The target is the RNA polymerase-binding transcription factor DksA from Pseudomonadota: MSPLQLEYFRQQLLQWREDLVEESKQTIENLKDEVRDVGDEAERATRETENSLELRTRDRYRKLISKIDSTLKRVDSGDYGYCVDTGEEIGLDRLSARLTAERTLDAQERWEHLQKQMGD

The starting binder is a 120-residue nanobody: QVQLQESGGGLVQAGGSLRLSCAASGSTSDFFSMGWYRQAPGKQRELVAHSTSSGRTTYADSVKGRFTISRDNAKNTVYLQMNSLKPEDTAVYYCNALEIDEDGEADHYWGQGTQVTVSS

Computed backbone of the complex, before any changes:
């Protein structure tokens, strides 16, 4: 991976992190509006459903922010783009599709297959 | 399987306008973001514009005030209105969509690209 390619992925990860942070702020604002006035039972049930969906979305964003932060540490340490299991290059096509990828496709399949067997 | 279908590219004289469209199919969830990247020969791919599901937009400095991104979330379609085109805007334009799953994993999907050529 060239220095220009590495900087491209760093900038994508940073932009993405900023977008997730700002989207999380919007989710918080939606929940604040909910607290003010819930008077009728059918309206309350609808709002509780909407709040549950917002909380799950916020949880997904938080998990991704955590993965991005871990990935940025790998960029800084020089480990980004190398498989954590084998040390092989992950490849630009896979990284372009999944910026936070830690494994080659083959290593990821082996890891997932092992997890499935352990769960049996 | 998510598929992105771009349209609207072509040849235009400097100062002219084009409108790109990209429709996504094969996803059962909303995309976190949809947008456009471009790549000129011998150059690195660069973000042109993207829009999050809440409607927040980001533009490259080189296109601000000339390009406008919009989304139709009901159709999973993103548009790029390109006005006041310059020869420097000549590139292959790629549609991009970002999907976040429940585990906080995120995948970028890419279209095949559409050529935009701006003649002087």

The site on DksA is mostly helical. One stretch runs from Tyr8, Gln12 and Gln15 past the hydrophobic Trp16 and Leu20 and includes the acidic Asp19, Glu22 and Glu23. Another presents Tyr61 and Leu64 among the basic Arg60, Lys63 and Lys67, and Ser96 to Thr100 lead from a helix into a loop. The starting nanobody meets the acidic patch with CDR2, sets Phe32 of CDR1 against target Leu20 and Tyr61, and lays CDR3 across target Trp16, Leu64, Lys67 and the loop. Its framework reaches target Tyr8, Gln12 and Ser96.

Numbering is sequential along each chain and follows no antibody scheme. Every structure and outcome here is a computed prediction, and no binding has been measured.

The first mutant is Ala106Gly, in CDR3, and relative to the starting design it is predicted to be a better binder of DksA. Alanine rests against target Trp16 and Leu64, whereas glycine only grazes these residues, Ala97 and Arg98. Reduced contact does not explain a gain, though glycine may let the loop adopt a more comfortable backbone shape in a tight space. This mutant becomes the baseline, the best design so far, on which further substitutions are made and judged.

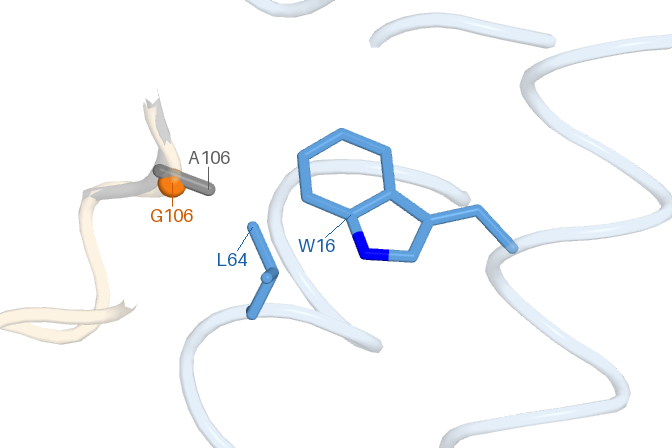
Ala106Gly, with the old side chain in gray, the new residue in orange and target Trp16 and Leu64 in blue. Throughout, dashed lines are the polar contacts of just the one model drawn; the text goes by what most predictions agree on, which may be fewer bonds.

If Asp101Asn is made in CDR3, the nanobody is expected to bind about equally well. Either side chain only brushes target Arg60, so the negative charge appears to do little here despite its basic neighbor. The baseline keeps Asp101.

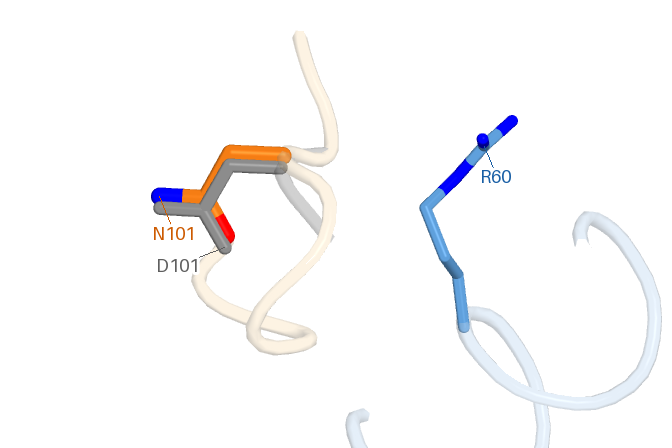
Asp101Asn beside target Arg60.

Next is Ile100Tyr, also in CDR3, whose modelled binding is weaker than the baseline's. Tyrosine lies against the same target residues as isoleucine: Arg60, Tyr61 and Leu64. Nearby, however, the salt bridge to target Arg98 passes from binder Glu105 to Asp101, which suggests that the loop must rearrange to house the larger ring. Ile100 stays.

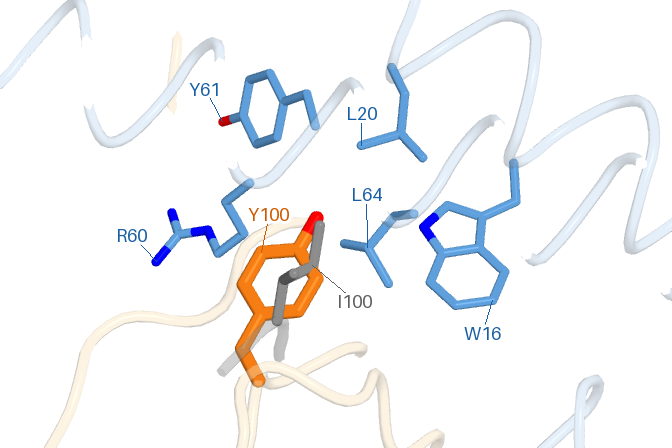
Ile100Tyr with target Trp16, Leu20, Arg60, Tyr61 and Leu64.

Once Phe32Arg is made in CDR1, the nanobody is predicted to grip DksA more loosely. Phenylalanine spans target Asp19, Leu20, Glu23 and Tyr61. Arginine keeps only the packing against Tyr61 and brings its positive charge close to target Arg60. In CDR2, His50 also loses its packing with target Gln15, and Arg56 its salt bridge to target Glu23. Lost packing and charge repulsion probably both contribute, and the substitution is dropped.

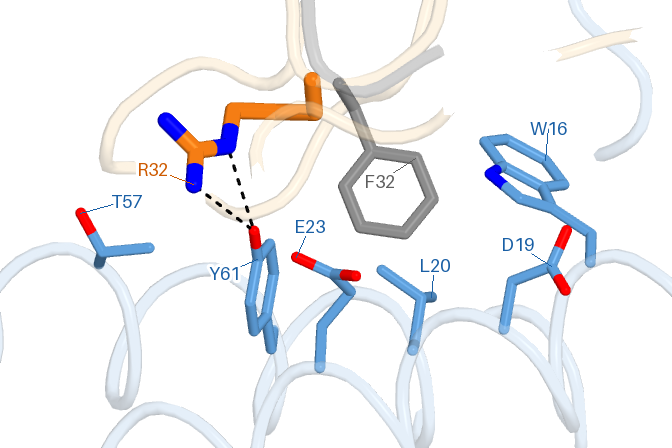
Phe32Arg among target Trp16, Asp19, Leu20, Glu23, Thr57 and Tyr61.

Relative to the baseline, Ser53Thr with Asp101Gly gives an equivalent binder in the prediction. In CDR2, Ser53 lies at the edge of target Glu23 and Tyr61, while threonine forms a hydrogen bond to Glu23, as the backbone of binder Ser54 now does too. Gly101 stays as marginal to target Arg60 as the aspartate. The added hydrogen bonding brings no net benefit in this pairing, and neither substitution is adopted.

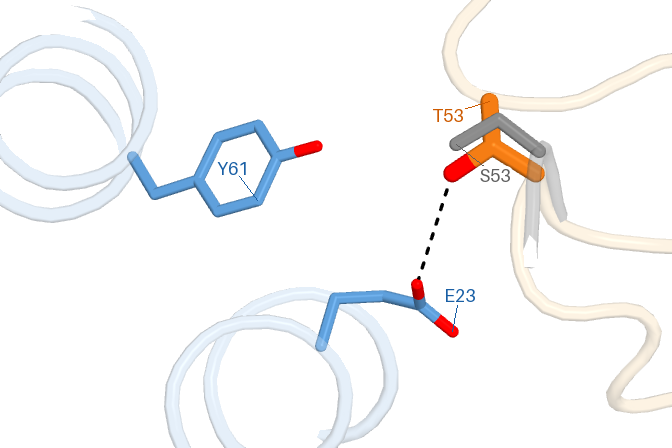
Ser53Thr near target Glu23 and Tyr61.

If Thr52Leu is made in CDR2, the nanobody is expected to bind as well as before. Leucine preserves the packing against target Asp19 and Glu23 but has no hydroxyl to hydrogen-bond with Glu23, and binder His50 slips off target Gln15. That hydrogen bond seems dispensable, or else the larger nonpolar surface compensates. Thr52 is retained.

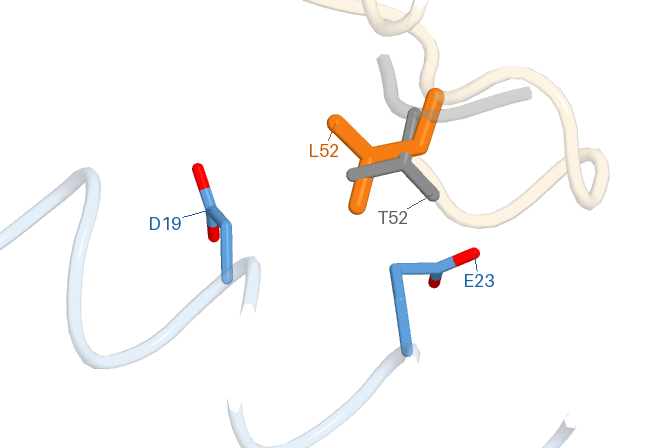
Thr52Leu against target Asp19 and Glu23.

The next mutant combines Phe32Met and Glu105Arg, and its computed binding is weaker than the baseline's. Methionine finds no stable contact in place of the ring. In CDR3, Glu105 forms salt bridges with target Lys67 and Arg98, whereas arginine, which shares their charge, hardly reaches Lys67. Binder His108 gains packing and a hydrogen bond with target Trp16, but binder Gln44, Arg56 and Leu98 lose interactions with target Tyr8, Glu23 and Trp16, respectively. Either substitution could account for the decline, and both are discarded.

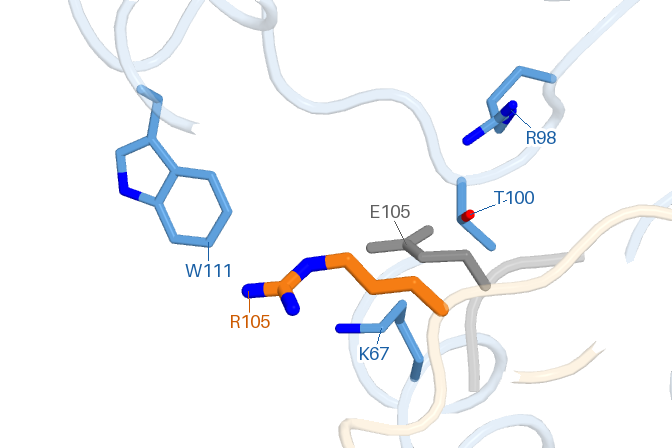
Glu105Arg with target Lys67, Arg98, Thr100 and Trp111.

Once Asp103Ser is made in CDR3, the predicted grip is about as tight as the baseline's. Aspartate only skims target Lys63 and Lys67, so there is no salt bridge to give up. Serine makes a backbone hydrogen bond to Lys67 without evident benefit, and the baseline is unchanged.

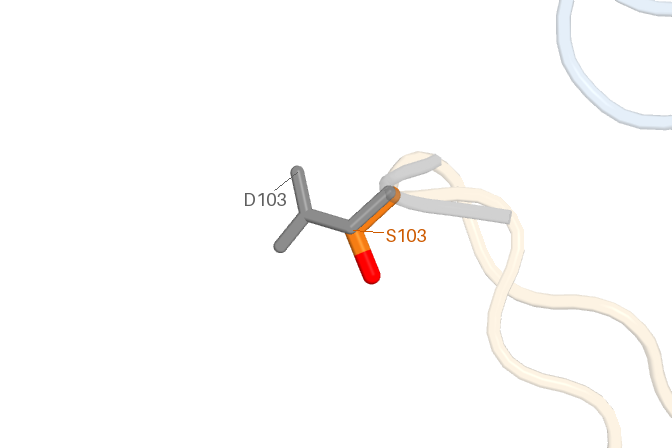
Asp103Ser, with no target residue close enough to be drawn.

Relative to the baseline, Ser53Thr with Asp107Asn makes a better predicted binder. Thr53 and the backbone of binder Ser54 again hydrogen-bond to target Glu23. In CDR3, Asn107 replaces a salt bridge to target Arg98 with a neutral hydrogen bond, and binder His108 settles against target Trp16. The earlier mutant containing Ser53Thr makes it tempting to credit Asn107, but that one also changes position 101, so neither substitution is isolated. Both enter the baseline alongside Gly106.

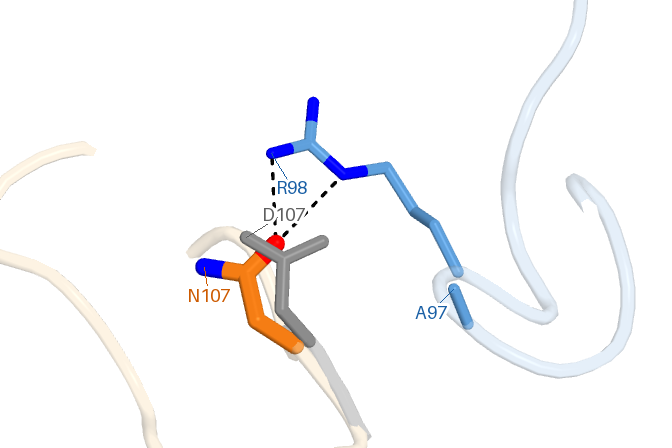
Asp107Asn beside target Ala97 and Arg98.

If Ser54Gly is made on this new baseline, the nanobody is expected to bind equally well. The backbone hydrogen bond to target Glu23 survives, while those from the serine hydroxyl and from binder Thr53 disappear. CDR2 apparently has more hydrogen bonding to this glutamate than it needs. Ser54 stays.

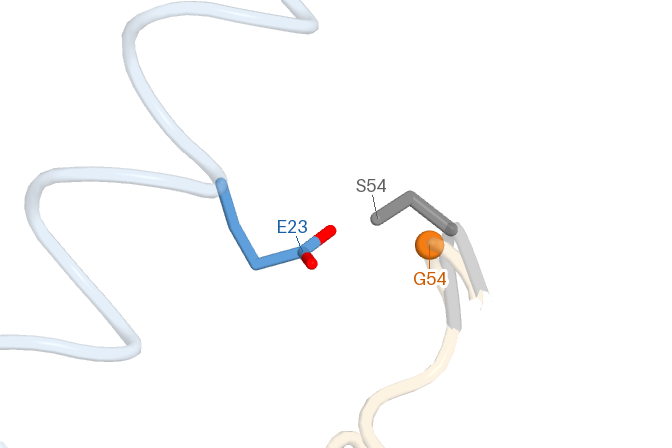
Ser54Gly next to target Glu23.

For the mutant carrying Ile100Arg and Asp103Thr, modelled binding is far weaker than the baseline's. Ile100 nestles against target Arg60, Tyr61 and Leu64 and makes a backbone hydrogen bond to Arg60. Arginine holds no lasting contact, nor does threonine at the already peripheral position 103. Binder Tyr37 also loses its hydrogen bond to target Gln12, and Thr53 and the Ser54 backbone lose theirs to target Glu23. A positive charge in a nonpolar spot beside Arg60 is the likelier cause, although the pair is not separated. Neither is kept.

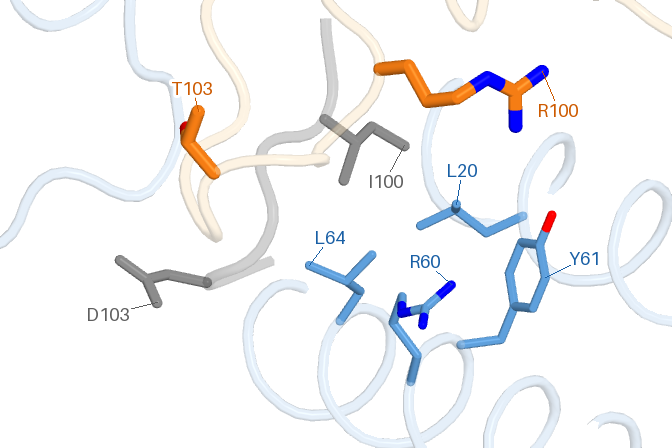
Ile100Arg and Asp103Thr with target Leu20, Arg60, Tyr61 and Leu64.

Once Glu105Asp and Gly106Thr are made, the nanobody is predicted to hold DksA far more loosely. The shorter aspartate keeps the salt bridge to target Lys67 but gives up the one to Arg98, along with the glutamate's packing. Threonine adds packing against target Leu64 and a backbone hydrogen bond to Arg98, where glycine has only glancing contact. Too little reach at 105, too much bulk at 106, or both may be responsible. The baseline stands.

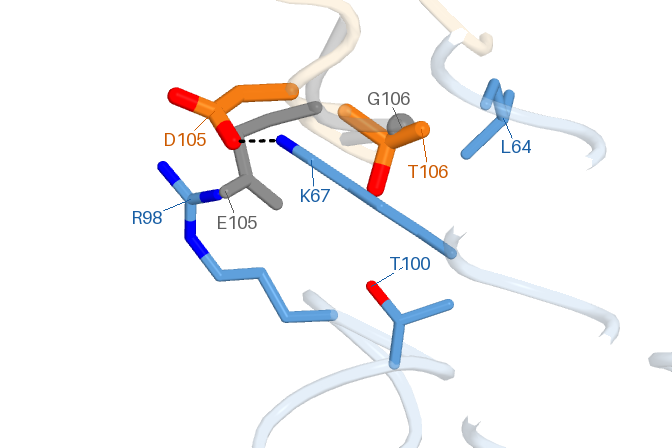
Glu105Asp and Gly106Thr with target Leu64, Lys67, Arg98 and Thr100.

Relative to the baseline, Phe32Ser makes a far poorer binder in the prediction. The small polar side chain leaves only a faint contact with target Tyr61, where the ring also covers Asp19, Leu20 and Glu23. Binder Thr53 loses its hydrogen bond to target Glu23, and His108 its packing against target Trp16. As a single substitution, this is good evidence that the modelled interface depends on Phe32, which is retained.

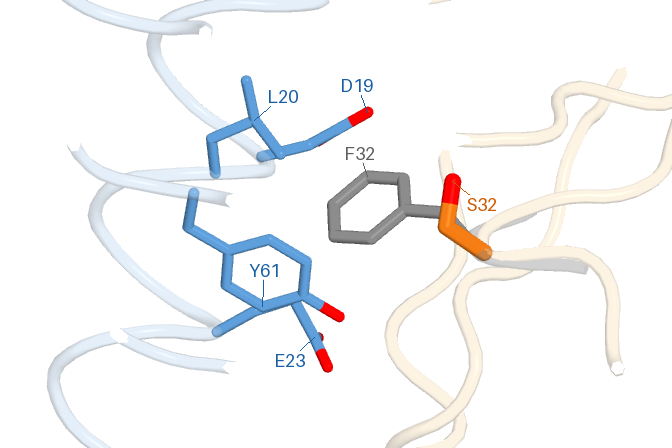
Phe32Ser facing target Asp19, Leu20, Glu23 and Tyr61.

If Phe32Ala and Gly104Phe are made together, the nanobody is expected to bind far worse. Alanine has no persistent contact with DksA, and binder Thr53 again lets go of target Glu23. The new ring in CDR3 leans on target Arg60 and Lys63, which glycine merely skirts. Binder Asp101 gains a salt bridge to target Arg98, and Glu105 a hydrogen bond to target Thr100. These additions apparently cannot replace the ring at 32, though the effect of Phe104 alone is unknown. Both substitutions are dropped.

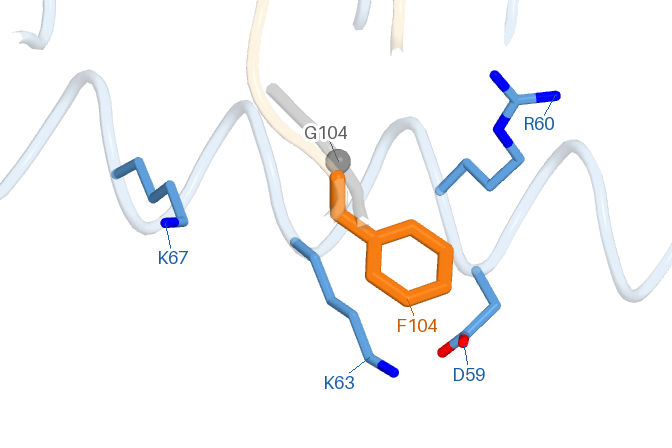
Gly104Phe near target Asp59, Arg60, Lys63 and Lys67.

Another mutant pairs Phe32Trp with Gly106Ala, and its computed binding is far weaker than the baseline's. Tryptophan covers the same target residues as phenylalanine and adds a hydrogen bond to Tyr61, while alanine regains its packing against target Trp16 and Leu64. Yet binder Thr53 and the Ser54 backbone lose hydrogen bonds to target Glu23, as does the Ile100 backbone to target Arg60. The added bulk may displace these neighbors. Because Gly106Ala also undoes an earlier gain, tryptophan cannot be assigned the whole loss. Neither is carried forward.

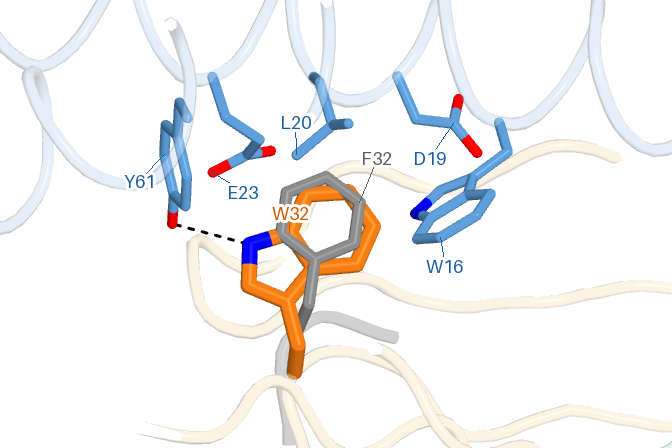
Phe32Trp among target Trp16, Asp19, Leu20, Glu23 and Tyr61.

Once Glu99Leu and Asn107Asp are made in CDR3, the predicted grip is about the same as the baseline's. Binder position 99 makes no consistent contact with either side chain. Asp107 restores the salt bridge to target Arg98, and the Ile100 backbone loses its hydrogen bond to target Arg60. This cautions against crediting Asn107 alone for the earlier improvement, unless Leu99 hides a loss. The baseline keeps Glu99 and Asn107.

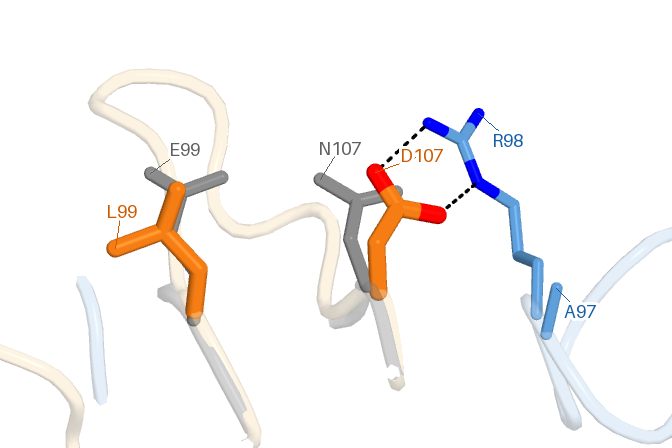
Asn107Asp and Glu99Leu with target Ala97 and Arg98.

Relative to the baseline, Thr58Val with His108Asn makes a better predicted binder. In CDR2, valine has only light contact with target Gln15 and Asp19, just like threonine. In CDR3, asparagine preserves the histidine's packing against target Trp16, Ala97 and Leu99 and its backbone pairing with Ala97, and adds a hydrogen bond to the backbone of target Ser96. That bond is a plausible source of the gain, which comes despite loss of the Ile100 backbone bond to target Arg60, but Val58 may also contribute. Both join the baseline.

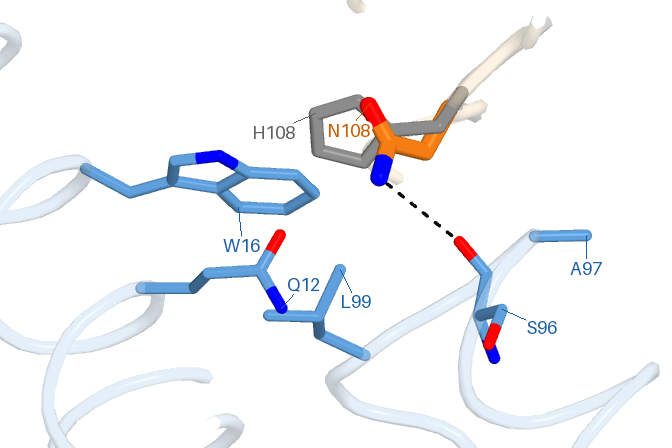
His108Asn with target Gln12, Trp16, Ser96, Ala97 and Leu99.

If Ile100Arg and Asp103Tyr are made, the nanobody is expected to bind worse. Arginine trades the isoleucine's packing against target Arg60, Tyr61 and Leu64 for a slight touch on Tyr61, and Tyr103 finds no steady partner. Binder Phe32 gains packing with target Trp16 as Asn108 loses it, and Glu105 gains a backbone hydrogen bond to target Arg98 while losing packing with Lys67. Both mutants containing Arg100 fare badly, which points to that residue without isolating it. The pair is rejected.

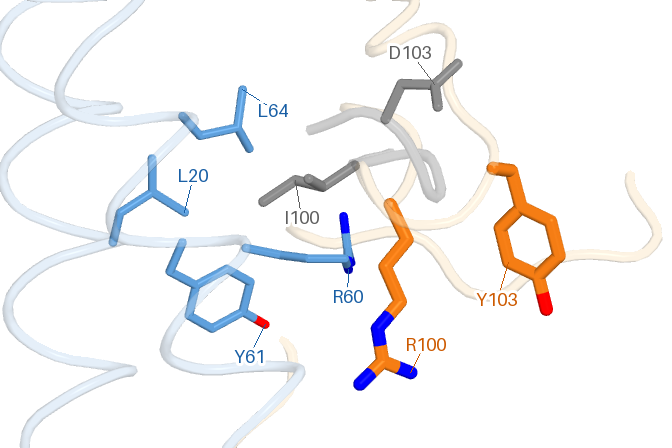
Ile100Arg and Asp103Tyr with target Leu20, Arg60, Tyr61 and Leu64.

For the CDR2 mutant Thr52Val with Ser54Asp, modelled binding is on par with the baseline's. Valine keeps the packing against target Asp19 and Glu23, but both positions stop hydrogen-bonding to Glu23, and Asp54 rests against that glutamate despite their like charges. The contacts do not explain why this costs so little, although it matches the tolerance seen with Leu52 and Gly54. Neither substitution is adopted.

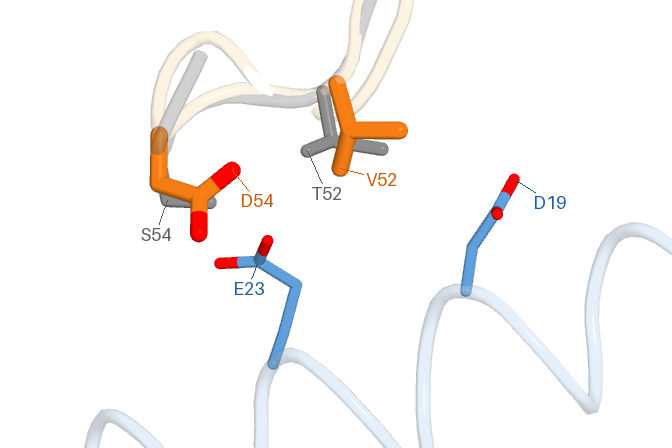
Thr52Val and Ser54Asp beside target Asp19 and Glu23.

The best design overall carries Ser53Thr, Thr58Val, Ala106Gly, Asp107Asn and His108Asn. It is predicted to bind far better than the starting nanobody, and its interface is modelled with confidence.

Its sequence is: QVQLQESGGGLVQAGGSLRLSCAASGSTSDFFSMGWYRQAPGKQRELVAHSTTSGRTVYADSVKGRFTISRDNAKNTVYLQMNSLKPEDTAVYYCNALEIDEDGEGNNYWGQGTQVTVSS

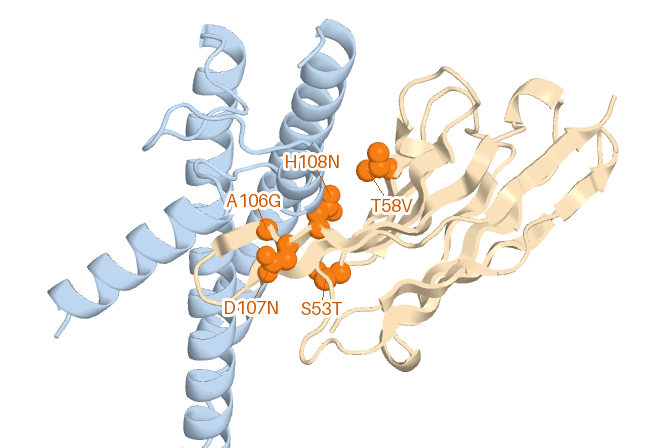
The whole final complex, with DksA in pale blue, the nanobody in pale orange and the side chains that differ from the start as orange spheres.

Against this site, the predictions favor a well-fitted hydrophobic center. They prefer phenylalanine at binder position 32, spanning target Asp19, Leu20, Glu23 and Tyr61, and the aliphatic isoleucine at 100, against target Arg60, Tyr61 and Leu64. Further along CDR3, they favor glycine at 106 and, on evidence from paired substitutions only, a glutamate at 105 long enough to reach target Lys67 and Arg98 and an asparagine at 108 that bonds to the target backbone at Ser96 and Ala97. Either asparagine or aspartate at 107 can engage target Arg98. Binder His50, Arg56, Leu98 and the framework contacts also belong to the interface, but remain untested.

Binder positions 52, 54, 101 and 103 accept some substitutions with little predicted effect, and an added hydrogen bond in these regions is no guarantee of improvement. The predictions argue against shrinking Phe32, putting tyrosine at 100, adding bulk at 106, and placing arginine at 32, 100 or 105, where it would face the target's own basic residues.